# Side-chain swaps in a nanobody against N-acetylglutamate synthase

Target, N-acetylglutamate synthase from Flavobacteriaceae (possibly a single domain): MSKNSEVSSSAVFGYKQEGSIITCAYRDSSIISGHLIGLVENDGSINMRYHQINANGELMTGICNSTPEIMLNGKIRLHEKWQWTSGNLSKGTSVLEEI

Starting binder, a 126-residue nanobody: QVQLVESGGGLVQAGDSLRLSCAASGRISDIFAVAWFRQAPGKEREFVAAIFWGSDITYYADSVRGRFTISKDNAKNTVNLRMNSLKSEDTAIYYCAARKFRLSGALNDERNYDYWGQGTQVTVSS

A model of the two together, with the target as the first chain:
């Protein structure tokens, strides 16, 4: 239920970018170690794959697709649809906002 | 690297319409978004409008919303700004700017734009 909600909004903005390719290594209190790779599409959407070791020591993998929205202050908000490809294969959504 | 060239500026009367164009060339695959900024005499440069290069997502400053329309012509690699109901306070040098993709950085902040044109003058007389 809370798989991608384990990632704080600030963790996403530590990405590295080469052209359309985005990578990010991340961690927080719920994630011992995580990594994603993604492709930025022409419309600003991002197609991502991720894998992480959670606080329970479980290796989890998933897919995530995000779409951008421009907030009233001009900053970008990402609407994410994610699905685990390991474990119970559950799906969910999340929203990431630039702080 | 990306080159941007603005055109379409000129002298018009209040209430008139004008269309600006921004032609992009070079490594245009780097472009994520294109924006127009403007600078009136004695004032700071201010945001006008932005459009995503690969979609129809647009964003407008409050002062121009409903009067200006930003659009793109993919066949010509151009971004257009149609300015209707022009007012004397719209008098400014209009700059085209383009930015690479970044997860952060507000679209209305000029510091987040990587490539800039030389500008085109718009003068609205009353």
């Amino acid at each position: 239920m809370s798989k991608n909600s384990e990632v704080s909004s600030s963790a996403v903005f530590g990405y590295k970018q080469e052209g359309s390719i985005i990578t990010c290594a991340y961690r927080d209190s719920s994630i011992i170690s995580g990594h994603l790779i993604g492709l930025v599409e022409n419309d600003g959407s991002i197609n991502m794959r991720y894998h992480q070791i959670n606080a329970n020591g479980e290796l989890m993998t998933g897919i995530c697709n995000s779409t951008p929205e421009i907030m009233l202050n001009g900053k970008i908000r990402l609407h994410e649809k994610w699905q685990w490809t390991s474990g119970n294969l559950s799906k969910g959504t999340s929203v990431l906002e630039e702080i | 690297q990306v080159q941007l060239v603005e055109s379409g500026g000129g002298l018009v009367q209040a209430g008139d319409s004008l269309r600006l164009s921004c032609a992009a060339s070079g490594r245009i695959s780097d472009i994520f978004a294109v924006a127009w900024f403007r600078q009136a005499p004695g004032k700071e440069r201010e945001f006008v409008a932005a459009i995503f290069w690969g979609s129809d997502i647009t964003y407008y400053a409050d002062s121009v919303r409903g009067r200006f329309t930003i659009s793109k012509d993919n066949a010509k690699n151009t971004v257009n700004l149609r300015m209707n109901s022009l007012k004397s306070e719209d008098t400014a040098i209009y700059y085209c700017a383009a930015r690479k993709f970044r997860l952060s950085g507000a679209l209305n902040d000029e510091r987040n734009y990587d490539y800039w044109g030389q500008g085109t003058q718009v003068t609205v007389s009353s």

The site combines hydrophobic strand residues of the target, including Ile22, Val40, Ile46, Ile70 and Ile76, with neighbouring loops. The binder's CDR3 reaches target Tyr15, Gln17, Gly74 and Glu98, its CDR2 meets Asn42, Asp43 and the stretch from Pro68 to Gly74, and its CDR1 rests Phe32 against target Gly44 and Ile76. Numbering is sequential along each chain and follows no antibody scheme.

All structures and changes in binding described here are computed, not measured. Each variant is compared with its parent, the best design up to that point.

## CDR3 along the target's strands and loops

Given L103F, the variant is expected to fall far short of the parent in binding the target. Binder Leu103 lies against Tyr15 in a target loop. Phenylalanine keeps the position hydrophobic but replaces a branched chain with a rigid ring. The variant cannot be placed reliably on the target, so the contacts leave the loss unexplained.

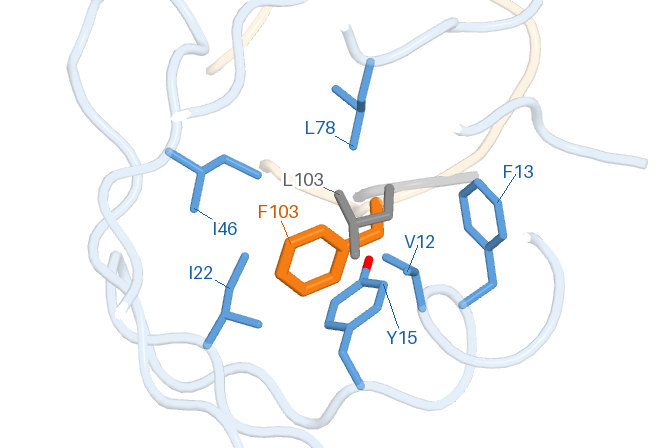
L103F overlaid on the parent's pose near target Phe13, Tyr15 and Leu78, with the old side chain gray, the new one orange and target residues blue. Only one of the repeated predictions is pictured each time, with dashes for its possible hydrogen bonds; only those that persist from model to model count as bonds in the text.

For the L107K variant, binding to the target is predicted to deteriorate. Binder Leu107 touches target Ile70 and forms a backbone-to-backbone hydrogen bond with Gly74. Lysine could in principle keep that bond, so the likelier cost is a charge beside a hydrophobic strand residue, although the variant's pose is uncertain.

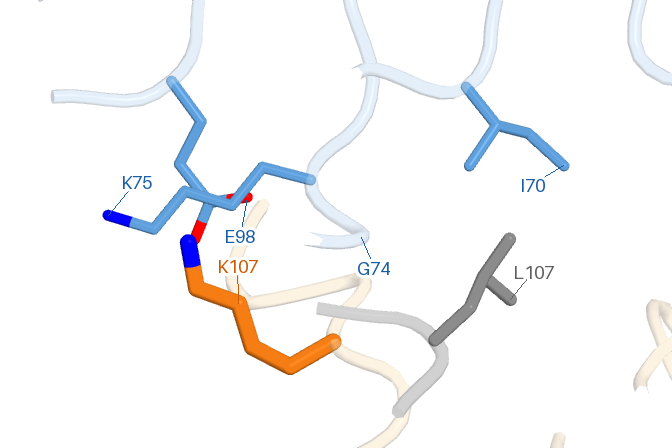
L107K overlaid on the parent's pose beside target Ile70, Gly74, Lys75 and Glu98.

According to the prediction, F101D makes the binder worse at holding the target. Binder Phe101 covers target Ile22, Val40 and Ile46 while its backbone hydrogen-bonds to Gln17. No dependable pose emerges with aspartate, whose short, charged side chain is presumably a poor partner for this nonpolar patch.

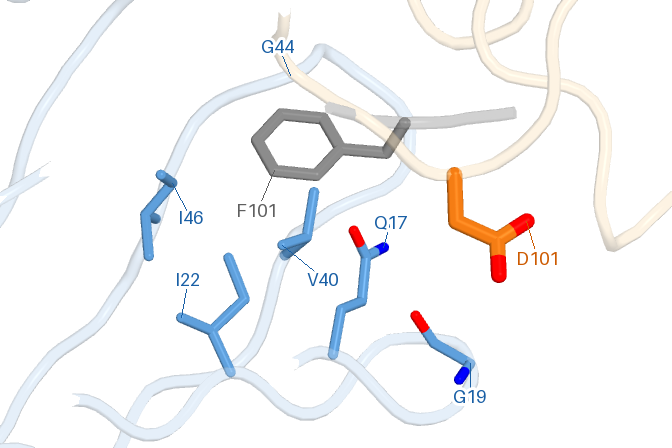
F101D overlaid on the parent's pose near target Gln17, Ile22, Val40 and Ile46.

## CDR2 and CDR3 at the target's turns

G54T together with G105D is predicted to impair binding severely. Both binder glycines hydrogen-bond through their backbones, Gly54 to the backbone of target Asn42 and Gly105 to Glu98. Added side chains may crowd these close approaches, and aspartate may repel Glu98. The pose is unresolved, and neither swap can be blamed alone.

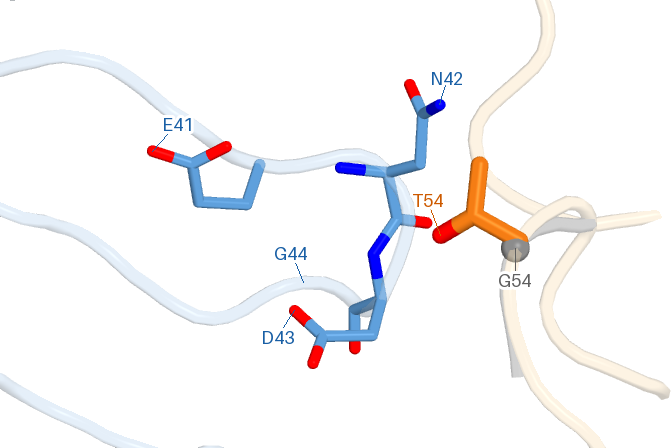
G54T overlaid on the parent's pose beside target Glu41, Asn42, Asp43 and Gly44.

Given Y59W, the variant is expected to bind much more weakly than the parent. In the binder's CDR2, Tyr59 lies against target Ile70, Leu72 and Gly74 and hydrogen-bonds to the backbones of the latter two. Tryptophan's larger double ring may fit this turn badly, though there is no trustworthy pose to confirm it.

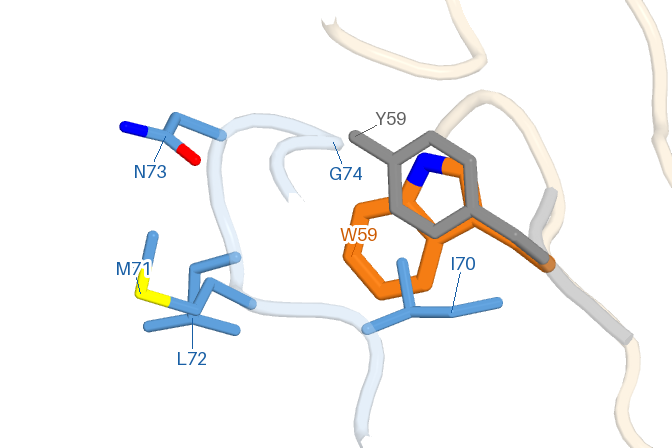
Y59W beside target Ile70, Leu72 and Gly74.

For the S55Y variant, predicted binding declines. Binder Ser55 sits against Asp43 in a target loop, and tyrosine moves the hydroxyl to the far end of a bulky ring. Crowding is a plausible cause, but the new contacts cannot be assigned with confidence.

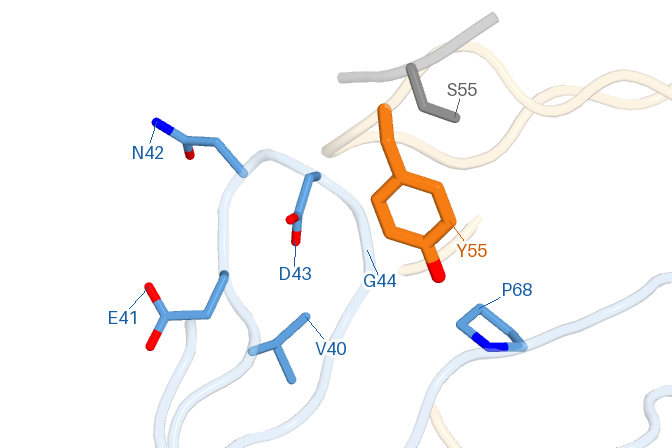
S55Y near target Asn42, Asp43, Gly44 and Pro68.

According to the prediction, Y59F leaves the binder no better or worse at holding the target. Binder Phe59 keeps the contacts with target Ile70, Leu72 and Gly74 but loses tyrosine's hydrogen bonds. This suggests that the fit of the ring matters more than the hydroxyl. The parent keeps Tyr59.

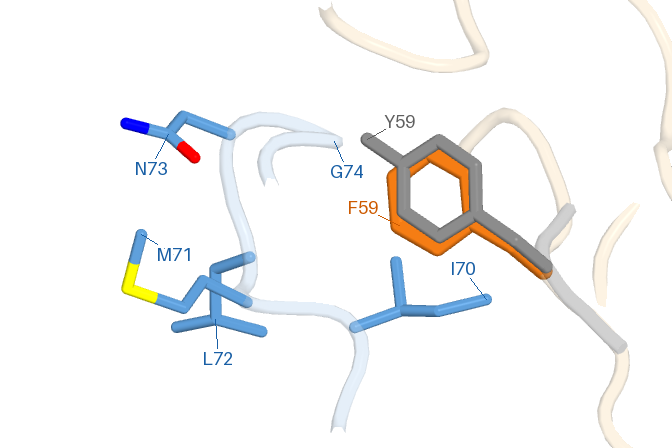
Y59F alongside the target stretch from Ile70 to Gly74.

N108Q is predicted to impair binding. Binder Asn108, in CDR3, hydrogen-bonds to the backbone of target Asn73. Glutamine offers the same amide on a chain one carbon longer and may overshoot that partner, although the variant's placement is too uncertain to tell.

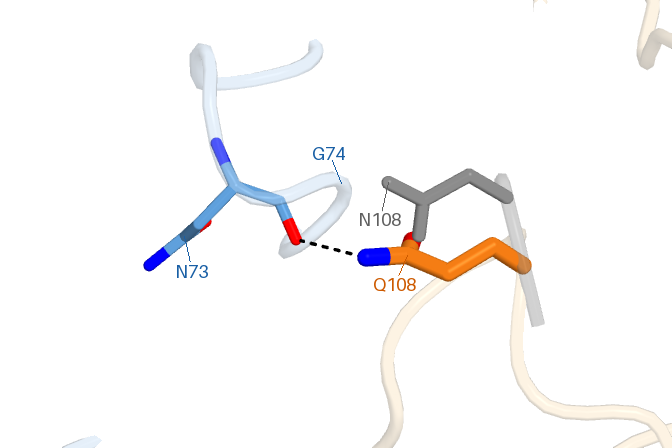
N108Q beside target Asn73 and Gly74.

## CDR3 around target Tyr15 and Gln17

Given L103Y, the variant is expected to roughly equal the parent in binding the target. Where binder Leu103 touches only target Tyr15, tyrosine also hydrogen-bonds to it and reaches Leu78 and Leu96. Elsewhere, binder Arg27 gains a salt bridge with target Glu18, binder Ser29 and Asp30 engage target Gly19, and binder Ala106 leaves target Gly74. The added contacts bring no clear predicted gain, and the swap is not kept.

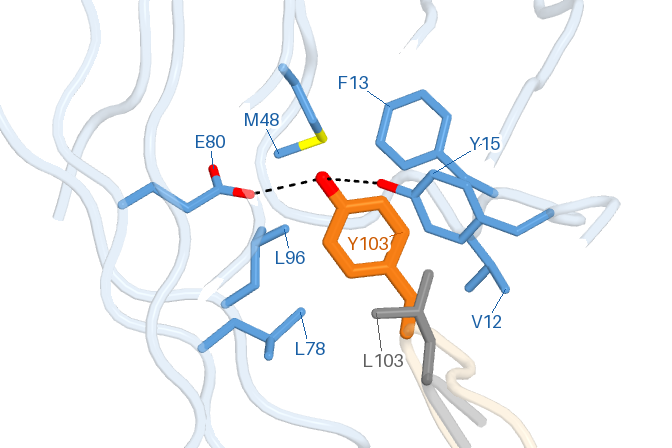
L103Y among target Phe13, Tyr15, Leu78 and Leu96.

For the variant with F101A and N108T, computed binding deteriorates sharply. Alanine removes the binder ring that covers target Ile22, Val40 and Ile46, while threonine removes the amide that bonds to target Asn73. Either loss could matter, and with no reliable pose their effects cannot be separated.

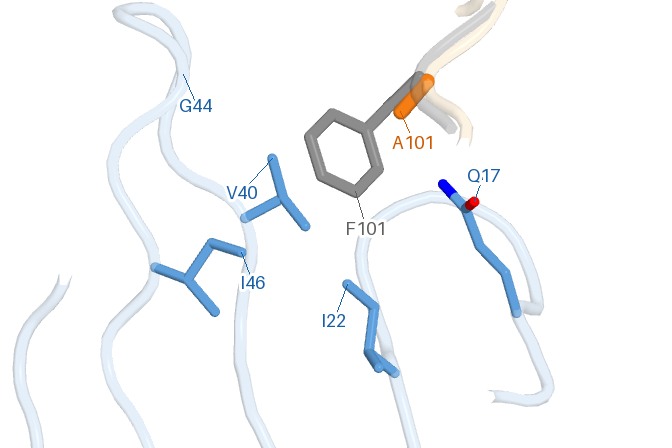
F101A overlaid on the parent's pose near target Ile22, Val40 and Ile46.

According to the prediction, F101L makes the binder better at holding the target. Binder Leu101 keeps the backbone hydrogen bond to target Gln17 and the contact with Val40, and trades Ile22 and Ile46 for Ser20. Binder Leu103 shifts from target Tyr15 to Val40 and gains its own backbone bond to Gln17. Farther off, binder Phe52 meets target Asp43, while binder Ser104 and Ala106 release target Glu98 and Lys75, respectively. A smaller but still substantial hydrophobic residue may let CDR3 settle more favorably. F101L is carried forward.

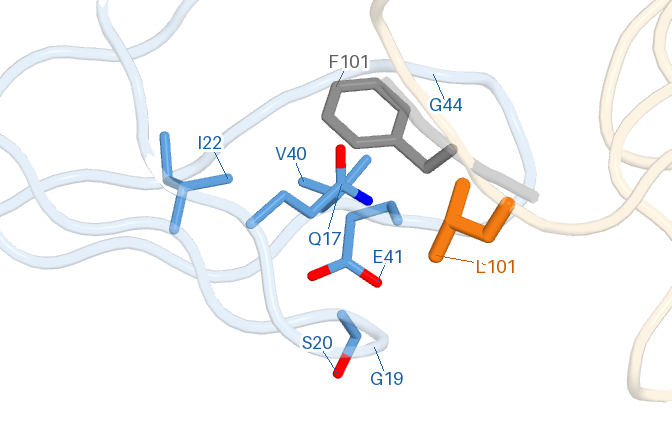
F101L near target Gln17, Ser20, Ile22 and Val40.

L103A is predicted to impair binding greatly. In the new parent, Leu103 rests on target Val40 and Ile46, with its backbone bonded to Gln17. Alanine's methyl group is presumably too short to cover those residues, though the variant yields no well-defined pose.

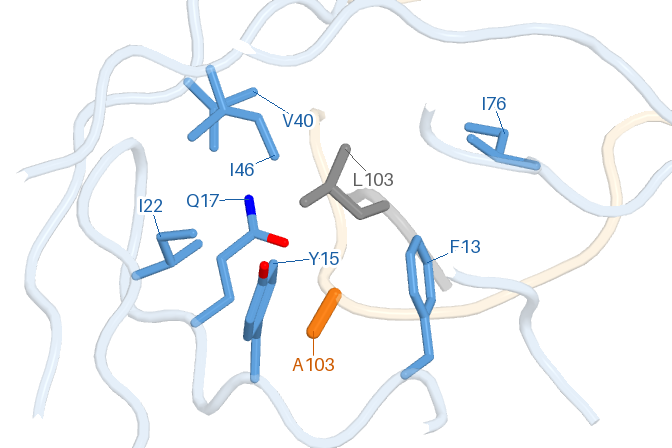
L103A overlaid on the parent's pose near target Gln17, Val40 and Ile46.

Given R102L, the variant is expected to surpass the parent in binding the target. Binder Arg102 only grazes target Gln17, whereas leucine bonds to it through the backbone and nestles against Val40, Gly44, Ile46 and Ile76. Binder Leu101 now simply leans on target Gln17, giving up its hydrogen bond and its contact with Ser20. Binder Leu103 and Ala106 regain target Tyr15 and Lys75, and binder Phe32 loses target Ile76. The gain likely comes from replacing a little-used charge with a side chain that fills the hydrophobic patch. R102L joins F101L in the parent.

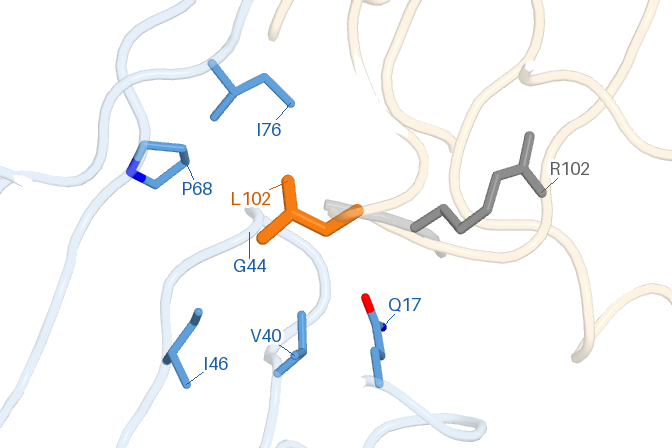
R102L with target Gln17, Val40, Gly44, Ile46 and Ile76.

## The hydrophobic face under CDR2 and CDR3

For the F52H variant, predicted binding drops steeply. Binder Phe52, in CDR2, contacts target Asp43 and Ile70. Histidine's smaller, more polar ring may cover Ile70 less well, even with an aspartate nearby as a possible partner. Its own contacts remain undetermined.

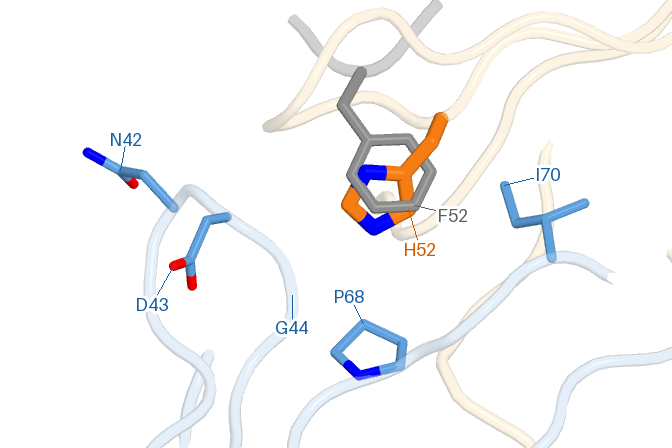
F52H near target Asp43, Pro68 and Ile70.

According to the prediction, L102Q makes the binder much worse at holding the target. Binder Gln102 merely brushes target Gln17, losing leucine's contacts with Val40, Gly44, Ile46 and Ile76. The backbone bond to Gln17 passes back to binder Leu101. As with arginine, a polar side chain at position 102 appears unable to use the nonpolar patch.

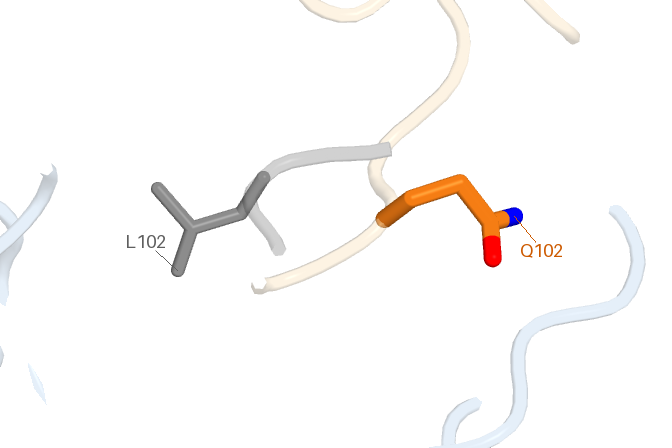
L102Q, with the parent laid onto the variant's pose and no target residue close enough to draw.

L103F together with L107F is predicted to improve binding greatly. Binder Phe103 keeps leucine's contact with target Tyr15 and its backbone bond to Gln17, and now also lies against Phe13, Gln17, Ile22, Ile46, Ile76 and Leu78. Binder Phe107 retains target Ile70 and the backbone bond with Gly74 and adds Ile76, while binder Ala106 loses target Lys75. Broader hydrophobic burial is the likely benefit. Because L103F alone is strongly disfavored in the starting design, its effect seems to depend on the leucines at 101 and 102, on Phe107, or on both. Neither swap earns the credit alone, and both are carried forward.

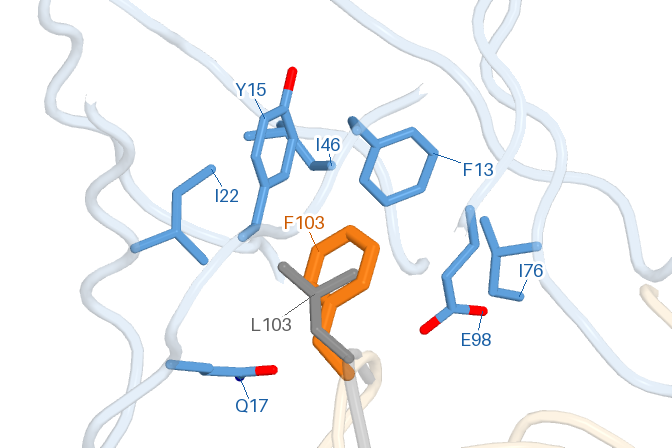
L103F among target Phe13, Tyr15, Gln17, Ile22, Ile46 and Ile76.

## The Gly74 turn and the Val40 patch

Given S55R and Y59W, the variant is expected to fall short of the parent in binding the target. Binder Arg55 still touches target Asp43 but loses serine's hydrogen bond to its backbone and forms no salt bridge. Binder Trp59 keeps only target Ile70, losing the packing and hydrogen bonds at Leu72 and Gly74, and binder Ile57 comes away from Ile70. This agrees with a poor fit for tryptophan at the turn, though either swap may contribute.

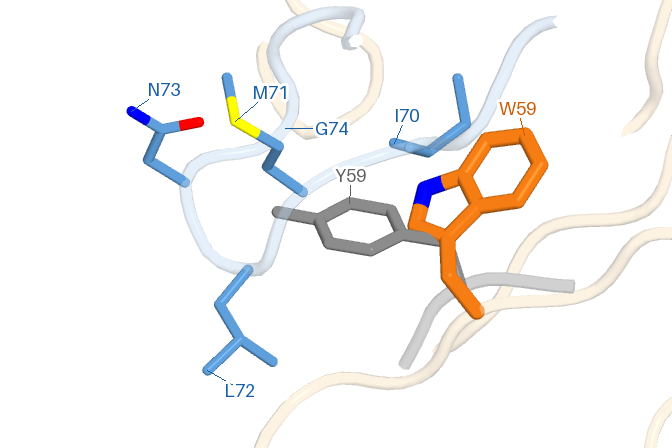
Y59W next to target Ile70, Leu72, Asn73 and Gly74.

For the variant with Y59H and L102Y, predicted binding deteriorates by a wide margin. Binder His59 stays against target Ile70, Leu72 and Gly74 without tyrosine's hydrogen bonds. Binder Tyr102 keeps leucine's contacts, adds target Gly44 and Pro68, and hydrogen-bonds to the Gly44 backbone, while binder Phe52 gains target Asp43. These contacts do not explain so large a loss, especially as Y59F sheds the same bonds at no clear cost. Burying more polar groups at either position is one possible cause.

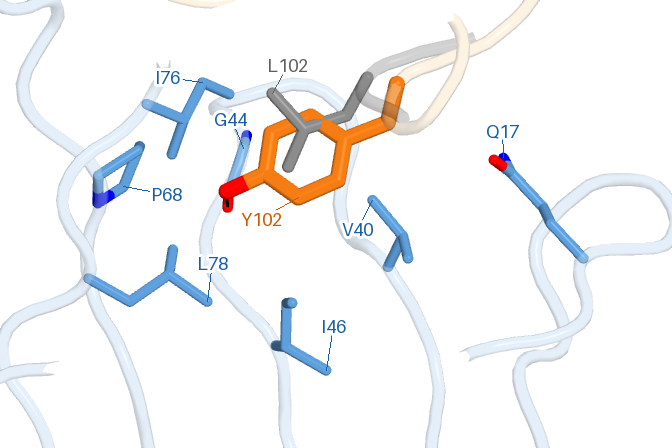
L102Y among target Val40, Gly44, Ile46, Pro68 and Ile76.

According to the prediction, L102F makes the binder worse at holding the target. Binder Phe102 retains the backbone bond to target Gln17 and the contacts with Val40 and Ile76, but exchanges Ile46 for Gly44, Pro68 and Leu78. Binder Phe52 and Ile57 leave target Pro68 and Ile70, respectively, and both meet Asp43, while binder Phe32 gains target Asn42. The larger ring may push CDR2 from hydrophobic partners toward the polar loop, and the parent keeps Leu102.

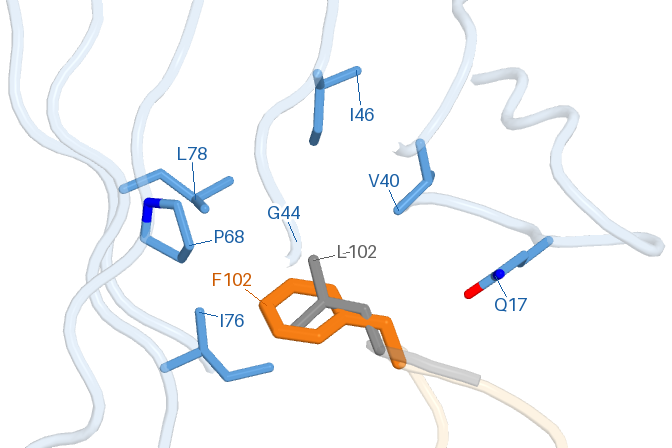
L102F among target Val40, Ile46, Pro68, Ile76 and Leu78.

## The interface as a whole

The best design carries F101L, R102L, L103F and L107F, all in CDR3. It is predicted to bind far better than the starting nanobody, and its interface is modelled with confidence.

Final binder: QVQLVESGGGLVQAGDSLRLSCAASGRISDIFAVAWFRQAPGKEREFVAAIFWGSDITYYADSVRGRFTISKDNAKNTVNLRMNSLKSEDTAIYYCAARKLLFSGAFNDERNYDYWGQGTQVTVSS

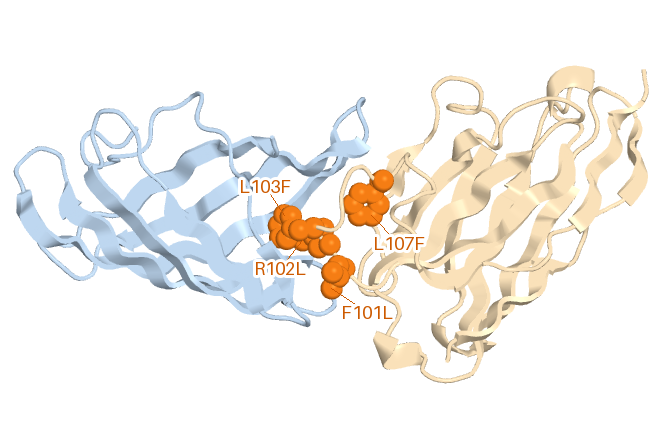
The whole final complex, with the target pale blue, the binder pale orange and the side chains that differ from the start as orange spheres.

The predictions favor a binder that covers the target's hydrophobic strands with closely fitting nonpolar side chains while its backbone hydrogen-bonds to target Gln17 and Gly74. In CDR3, leucine is preferred to phenylalanine or aspartate at 101. Leucine also suits 102, where it covers target Val40, Ile46 and Ile76 and where both polar and aromatic alternatives fare worse. With these in place, the favored pair is binder Phe103, spanning the surface from target Phe13 to Leu78, and binder Phe107, on target Ile70 and Ile76. Asparagine is preferred at 108, beside the backbone of target Asn73.

In CDR2, the predictions favor keeping Phe52 against target Ile70, a small serine at 55 beside target Asp43, and tyrosine or phenylalanine at 59 along the Gly74 turn. They disfavor histidine at 52, bulk at 55 and tryptophan at 59, as well as alanine at 103, lysine at 107 and the paired swaps G54T and G105D in the designs where these are tried. Extra contacts alone do not ensure better predicted binding, and a side chain disfavored in one version of CDR3 can belong to the best design once its neighbours change.